The target is a bacterial phage-related protein.

Target sequence: MTWNIEFYNDSVEEAILEMPPKIQARMLRLLELIEEHGANLGPPHTESMGDGLFEIRAKAKEGIGRSLYCYMKGRHIIVLLAFVKKSSKTPRSELELARKRKSEVENEHSKPKK

Starting nanobody sequence: EVQLVESGGGLVKPGGSLRLSCAASGFTFSDYHMAWFRQAPGKEREFVSAIRNSGRIVYADSVKGRFTISRDNAKNSLYLQMNSLRAEDTAVYYCAAVPGGKGLLFAQYWGQGTLVTVSS

Structure prediction before any mutation:
């Protein structure tokens, strides 16, 4: 059973495509696993960040690639934000942006069209 | 019928340059994102570069600063200028077309590929 992965916008996908090679390869592999299983894979690969927000962690010596995502109705996964940081914690500003984007996507999907 | 035909591959020494071309037909070229992917023997296909229908460009980290992607919508052609080539750049290079509105990883059409060999 497969899940459809979508990106919040072009910049999110491009951030993943521009990651350092080892981080990018691990990120793409983890996205494949999530596409196939749709489950929170669990630490150290994924973590729940609360309120339906999840994070993928792709660790290599160049740093930690992080993708923040949420689930949507109909077996869709929306990748909301992606970046590389060396710190062990996701910065508050990135979390706040991801939560804002999550709310926007949820509101769009819950509204009747027209 | 859709066709993507790559050309310009060949044998080149490290530090050298090649220019790849992809001639496209059978679809409205300006509506598509265009991309280059490559596949080395025994490895998975990997992203190299893309130029969206808007003109927005993205490069894989491994080629940034060395490769330049461009397109000519009047000629239905995609190009890749490859400079400062390394042995690690040896691969079959594929032209890919992605419908506007889709993510770059979701290519609809693929070319047959052109071989680039970087060797002493």
């Amino acid at each position: 059973m497969t899940w459809n992965i979508e990106f919040y916008n072009d910049s999110v996908e491009e951030a993943i495509l521009e990651m350092p090679p080892k981080i990018q390869a691990r990120m793409l592999r983890l996205l494949e696993l999530i596409e196939e299983h749709g489950a929170n894979l669990g630490p150290p690969h994924t973590e729940s960040m609360g309120d339906g927000l999840f994070e993928i962690r792709a660790k290599a010596k160049e740093g930690i690639g992080r993708s923040l995502y949420c689930y949507m109705k109909g077996r869709h996964i929306i990748v909301l934000l992606a970046f590389v940081k060396k710190s062990s914690k996701t910065p508050r500003s990135e979390l706040e942006l991801a939560r804002k984007r999550k709310s926007e996507v949820e509101n769009e999907h819950s509204k009747p069209k027209k | 019928e859709v066709q993507l035909v790559e050309s310009g591959g060949g044998l080149v020494k490290p530090g050298g340059s090649l220019r790849l071309s992809c001639a496209a037909s059978g679809f409205t070229f300006s509506d598509y994102h265009m991309a280059w992917f490559r596949q080395a023997p025994g490895k998975e296909r990997e992203f190299v570069s893309a130029i969206r229908n808007s003109g927005r460009i993205v490069y894989a980290d491994s080629v940034k600063g060395r490769f330049t992607i461009s397109r000519d919508n009047a000629k239905n052609s995609l190009y890749l200028q490859m400079n400062s080539l390394r042995a690690e750049d040896t691969a079959v290079y594929y032209c890919a077309a992605v419908p506007g509105g889709k993510g770059l990883l979701f290519a609809q059409y693929w070319g047959q590929g052109t071989l680039v060999t970087v060797s002493s």

All the structures and outcomes here are computed predictions, untested by experiment.

## Candidate 1: three CDR2 positions

We begin with R52->Y, V58->W and Y59->H. The binder's R52 forms salt bridges with target D10 and E13, V58 rests against target E14, and Y59 grazes target E18. Applied to this binder, the trio is predicted to be detrimental to binding, so the start remains our working design. No reliable pose emerges. Lost charge or added bulk could be responsible, but we cannot separate them.

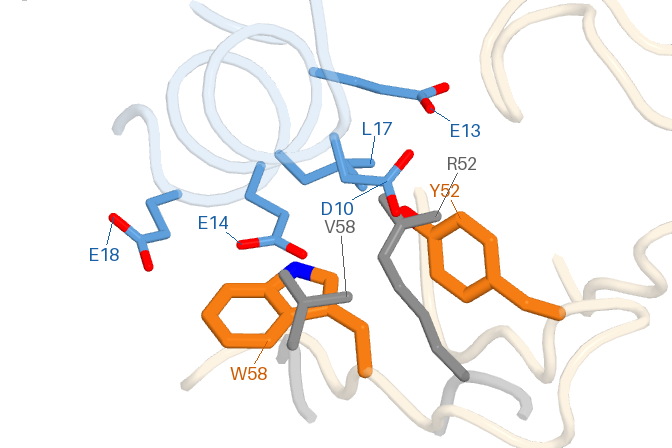
V58->W and R52->Y, with old side chains gray, new ones orange, and target D10, E13, E14, L17 and E18 blue. Dashes in these pictures mark polar contacts in a single prediction; some don't hold up in repeat predictions, and the text doesn't count them.

## Candidate 2: histidine at 56

The binder's R56 makes a salt bridge with target E14. If R56->H is introduced, the predicted verdict is essentially no change, and we keep arginine. Histidine hydrogen-bonds to the same glutamate, which may compensate for the lost bridge.

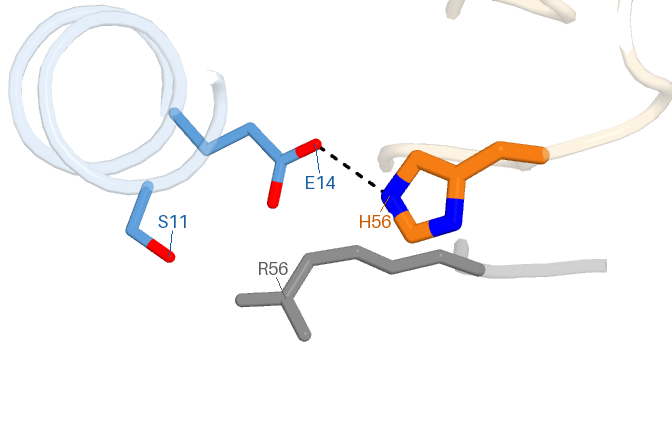
R56->H beside target S11 and E14.

## Candidate 3: across two loops

Now R56->H comes with R52->K and L104->I. The arginines pair with the target's acidic helix, while L104, in CDR3, touches target E13 and L17. This mutant should bind about as well as the working design, which stays unchanged. Lysine bridges to target D10 and E14, histidine bonds to E14, and isoleucine retains the L17 contact and a backbone hydrogen bond to E13. The essential chemistry seems preserved.

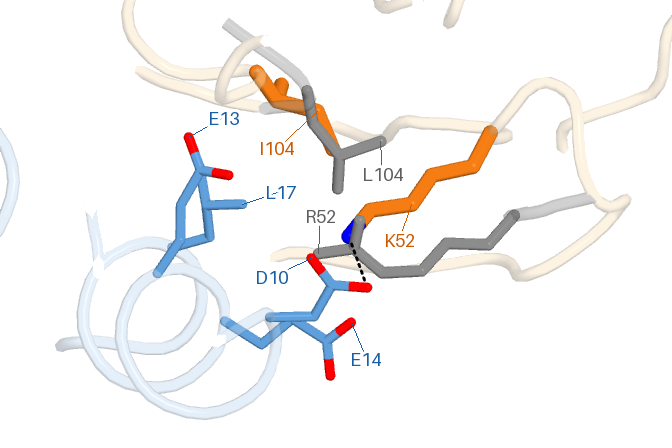
R52->K and L104->I near target D10, E13, E14 and L17.

## Candidate 4: proline and two aromatics

Take R52->P, L104->F and L105->Y. R52 pairs with target D10 and E13; both leucines lie against target L17, and L105 also reaches target L28. The combination is predicted to be highly detrimental to binding and is set aside. The binder cannot be placed with confidence, perhaps because proline removes a charge while the rings crowd the leucines' site.

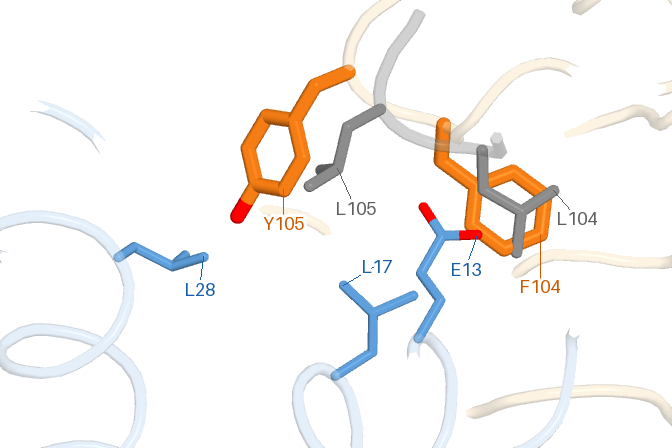
L105->Y and L104->F, laid onto the earlier design's pose, with target E13, L17 and L28.

## Candidate 5: glycine at 102

K102, in CDR3, has no lasting contact with the target. If K102->G is introduced, the computed verdict is improvement, and this becomes the working design. Glycine makes no steady contact either, but the binder's L105 now nestles against target E13 and I16. A more flexible backbone may let the loop settle closer.

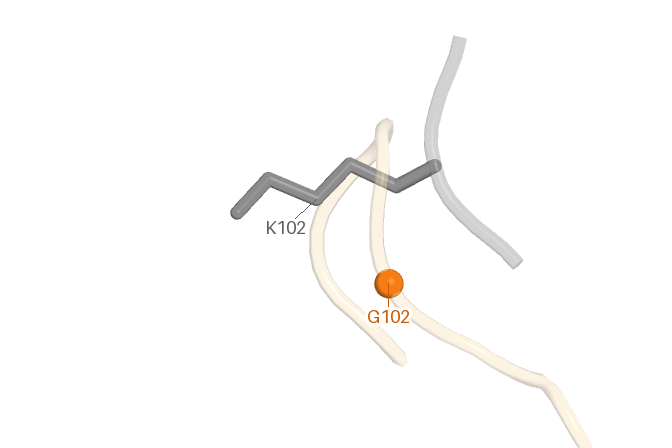
K102->G, with no target residue near enough to draw.

## Candidate 6: asparagine at 52

In the working design, R52 bridges to target D10, E13 and E14. The R52->N mutant is expected to bind far less avidly, so arginine stays. There is no dependable pose, but a short, neutral amide plausibly lacks both the reach and the charge for this acidic cluster.

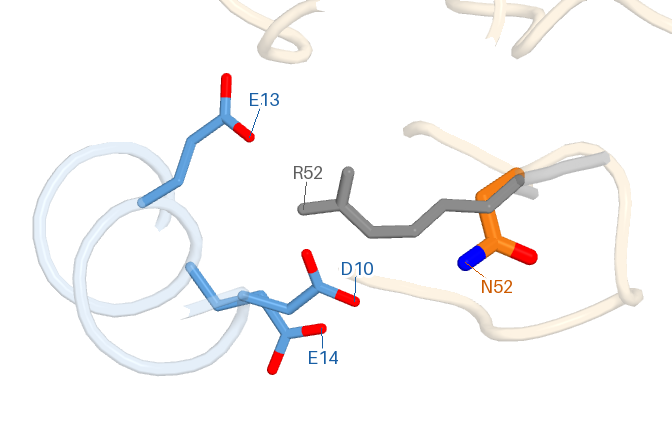
R52->N beside target D10, E13 and E14.

## Candidate 7: serine at 56

R56 now hydrogen-bonds to target S11 as well as lying against and pairing with E14. Applied here, R56->S is predicted to be severely detrimental to binding, and we drop it. The pose is uncertain. Serine is probably too short to bond with target E14 as arginine and histidine do.

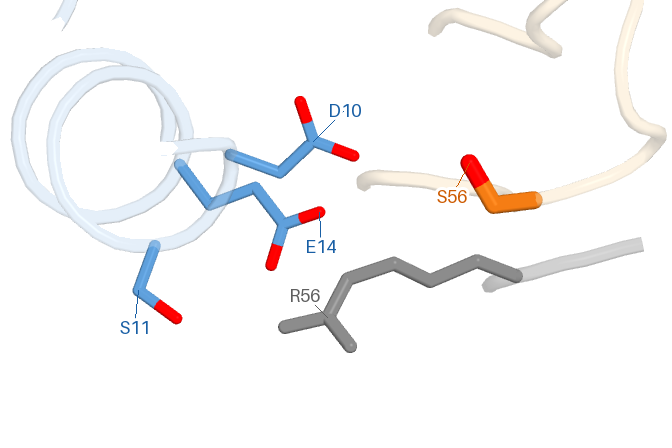
R56->S with target D10, S11 and E14.

## Candidate 8: leucine at 56

What about a hydrophobic side chain in place of that partner of target S11 and E14? With R56->L, the modelled verdict is major impairment, and R56 remains. Again no convincing pose appears. Leucine has bulk but no polar group, so with histidine tolerated earlier, this position seems to need both reach and hydrogen bonding.

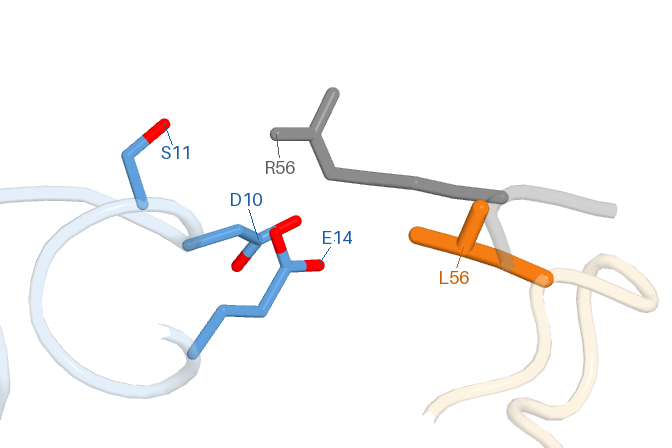
R56->L with target D10, S11 and E14.

## Candidate 9: positions 52, 59 and 103

Next come R52->S, Y59->R and G103->P. R52 engages the target's acidic cluster, while Y59 and G103 only brush target E18 and E13, respectively. This mutant is predicted to bind much less avidly than the working design and goes no further. Its placement is unresolved. Losing R52 could suffice, although proline may also distort CDR3.

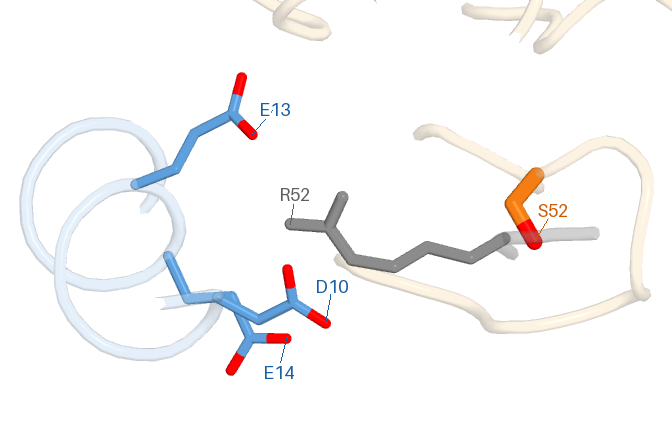
R52->S near target D10, E13 and E14.

## Candidate 10: arginine at 103

G103->R puts a long, charged side chain where glycine just skims target E13. It is predicted to be beneficial for binding and joins the working design. Arginine hydrogen-bonds to the backbone of target I5, lies against F7 and forms a salt bridge with E35. These gains apparently outweigh the binder's F106 losing touch with target I5 and F7.

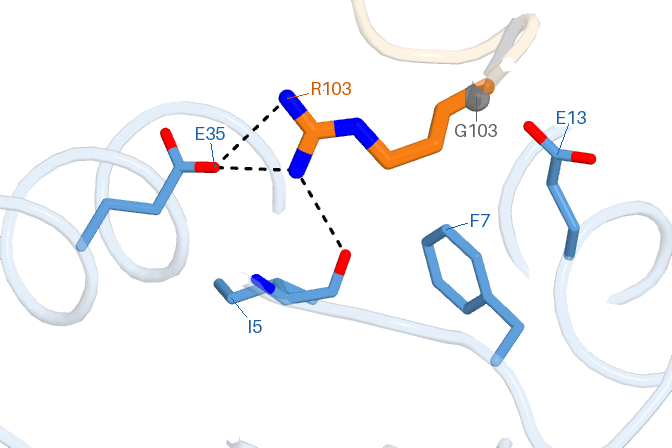
G103->R among target I5, F7, E13 and E35.

## Candidate 11: histidine at 59

Y59 makes only glancing contact with target E18. If Y59->H is introduced alone, the predicted verdict is no real change, and tyrosine stays. Histidine is equally peripheral, which suggests that the first candidate suffered mainly from its other mutations.

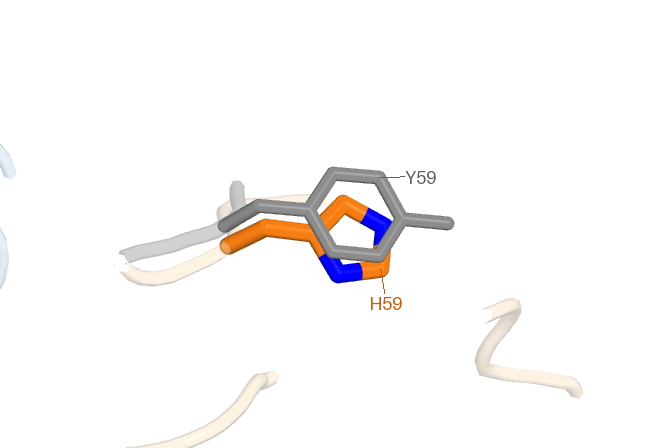
Y59->H, with no target residue close enough to show.

## Candidate 12: isoleucine at 104

L104 touches target L17 and bonds through its backbone to target E13. The L104->I mutant is expected to bind more avidly than the working design, and we carry it forward. The contacts are unchanged, so they do not explain the gain. Isoleucine's branching may suit the loop, though no benefit showed in candidate 3, with different companions and an earlier CDR3.

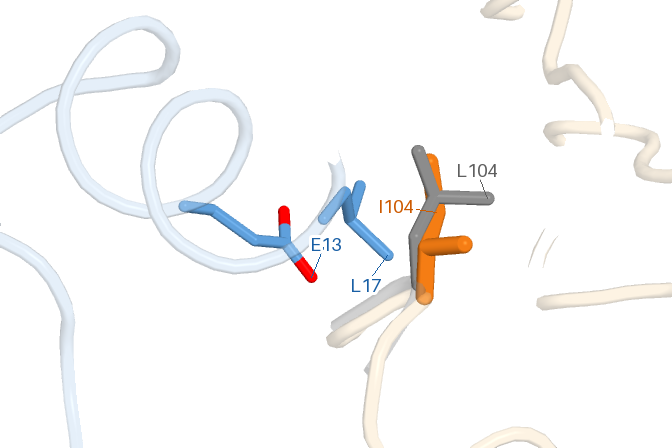
L104->I against target E13 and L17.

## Candidate 13: three CDR3 positions

Now consider G101->S, R103->Y and A107->M. R103 contacts target I5, F7 and E35; the other two have no steady partner. Together, the mutations are predicted to be beneficial for binding, and all enter the working design.

Tyrosine gives up the salt bridge but lies against target E6, F7 and E13 and hydrogen-bonds to the F7 backbone. The binder's F106 regains target I5 while leaving L28 and L31. S101 and M107 make no stable contacts, yet they might shape the loop, so the credit belongs to the set.

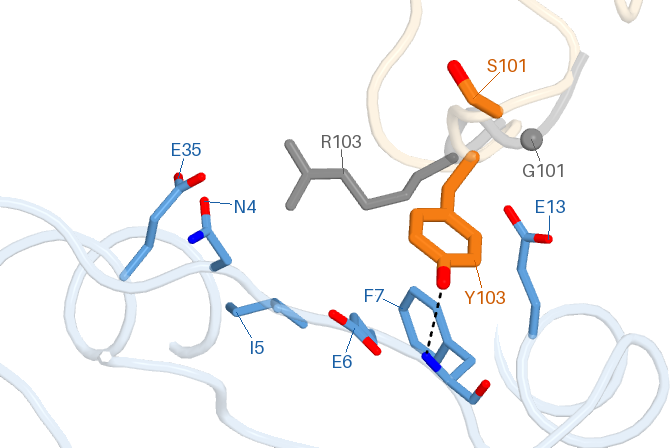
R103->Y and G101->S with target N4, I5, E6, F7, E13 and E35.

## Candidate 14: histidine at 103

Y103 spans target E6 and F7 on the strand and E13 on the helix. If Y103->H is introduced, the computed verdict is impairment, so we retain tyrosine. Histidine still touches target F7 and hydrogen-bonds to E6 and the I5 backbone, but loses E13 and the F7 backbone bond. The smaller ring probably fills this space less well.

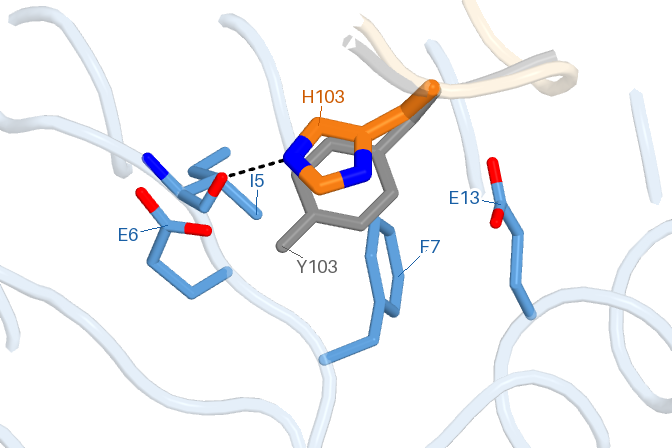
Y103->H beside target I5, E6, F7 and E13.

## Candidate 15: asparagine at 106

The binder's F106 sits against target I5 and F7. The F106->N mutant is predicted to bind less avidly than the working design and is not kept. Asparagine holds no steady contact, as we might expect of a small polar group facing a hydrophobic patch.

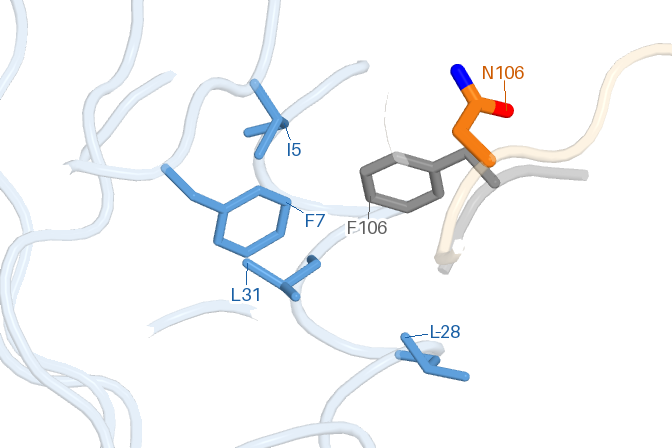
F106->N near target I5, F7, L28 and L31.

## Candidate 16: proline at 103

Y103->P replaces the ring that covers target E6, F7 and E13. Applied to this binder, it is predicted to be strongly detrimental to binding, and tyrosine stays. Proline touches only target F7, without the hydrogen bond, and the binder's F106 loses target I5. Lost surface and a constrained backbone may both contribute.

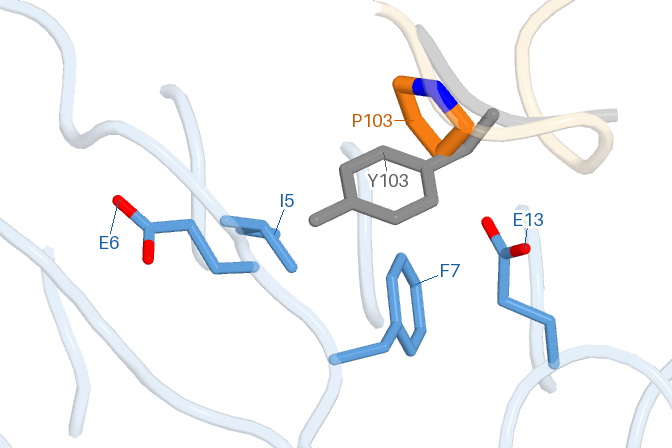
Y103->P beside target I5, E6, F7 and E13.

## Candidate 17: leucine at 106

F106->L exchanges the aromatic ring against target I5 and F7 for an aliphatic side chain. The modelled verdict is impairment, so phenylalanine remains. Leucine scarcely reaches target I5, and the binder's Y103 loses its bond to the target's F7 backbone. Hydrophobicity alone seems insufficient; the ring's size and shape probably matter.

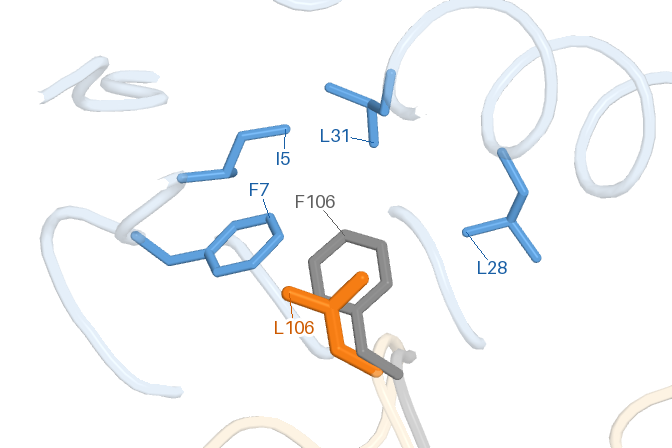
F106->L near target I5, F7, L28 and L31.

## Candidate 18: histidine at 58

V58 fits against target E14, L17 and E18. The V58->H mutant is expected to bind less avidly than the working design, and we keep valine. Histidine retains only target E14. Nearby, R52 loses its bridge to target E14, and R56 its contacts with target D10 and S11, suggesting that the larger ring displaces its neighbours.

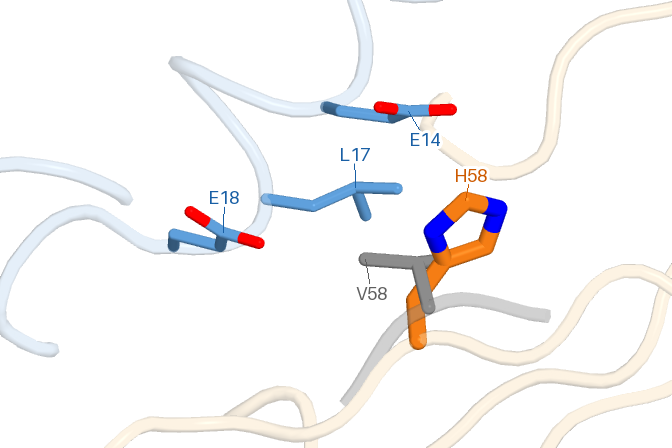
V58->H against target E14, L17 and E18.

## What this target wants

The best design overall carries G101->S, K102->G, G103->Y, L104->I and A107->M. It is predicted to bind far better than the start, with a confidently modelled interface.

Final sequence: EVQLVESGGGLVKPGGSLRLSCAASGFTFSDYHMAWFRQAPGKEREFVSAIRNSGRIVYADSVKGRFTISRDNAKNSLYLQMNSLRAEDTAVYYCAAVPGSGYILFMQYWGQGTLVTVSS

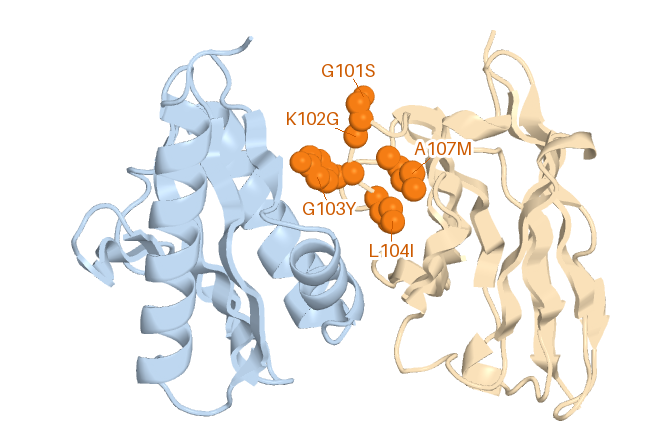
The final complex, with the target pale blue, the binder pale orange, and side chains that differ from the start as orange spheres.

Along the target's acidic helix, the predictions favor a long, positive side chain at binder position 52 and a hydrogen-bonding one with enough reach at 56. Arginine serves at both, while lysine at 52 and histidine at 56 appear tolerated in the starting design. Compact valine suits 58. From the framework, F47 meets target L17 and K64 pairs with target E18, though neither is varied here.

In CDR3, they favor glycine at 102 and a large side chain at 103 that can both pack and hydrogen-bond along the target's strand, as tyrosine does. Aliphatic I104 and L105 cover target L17 while their backbones bond to target E13, and aromatic F106 covers target I5 and F7.

The predictions argue against neutral replacements at 52, serine or leucine at 56, extra bulk at 58, histidine and especially proline at 103, and smaller side chains at 106.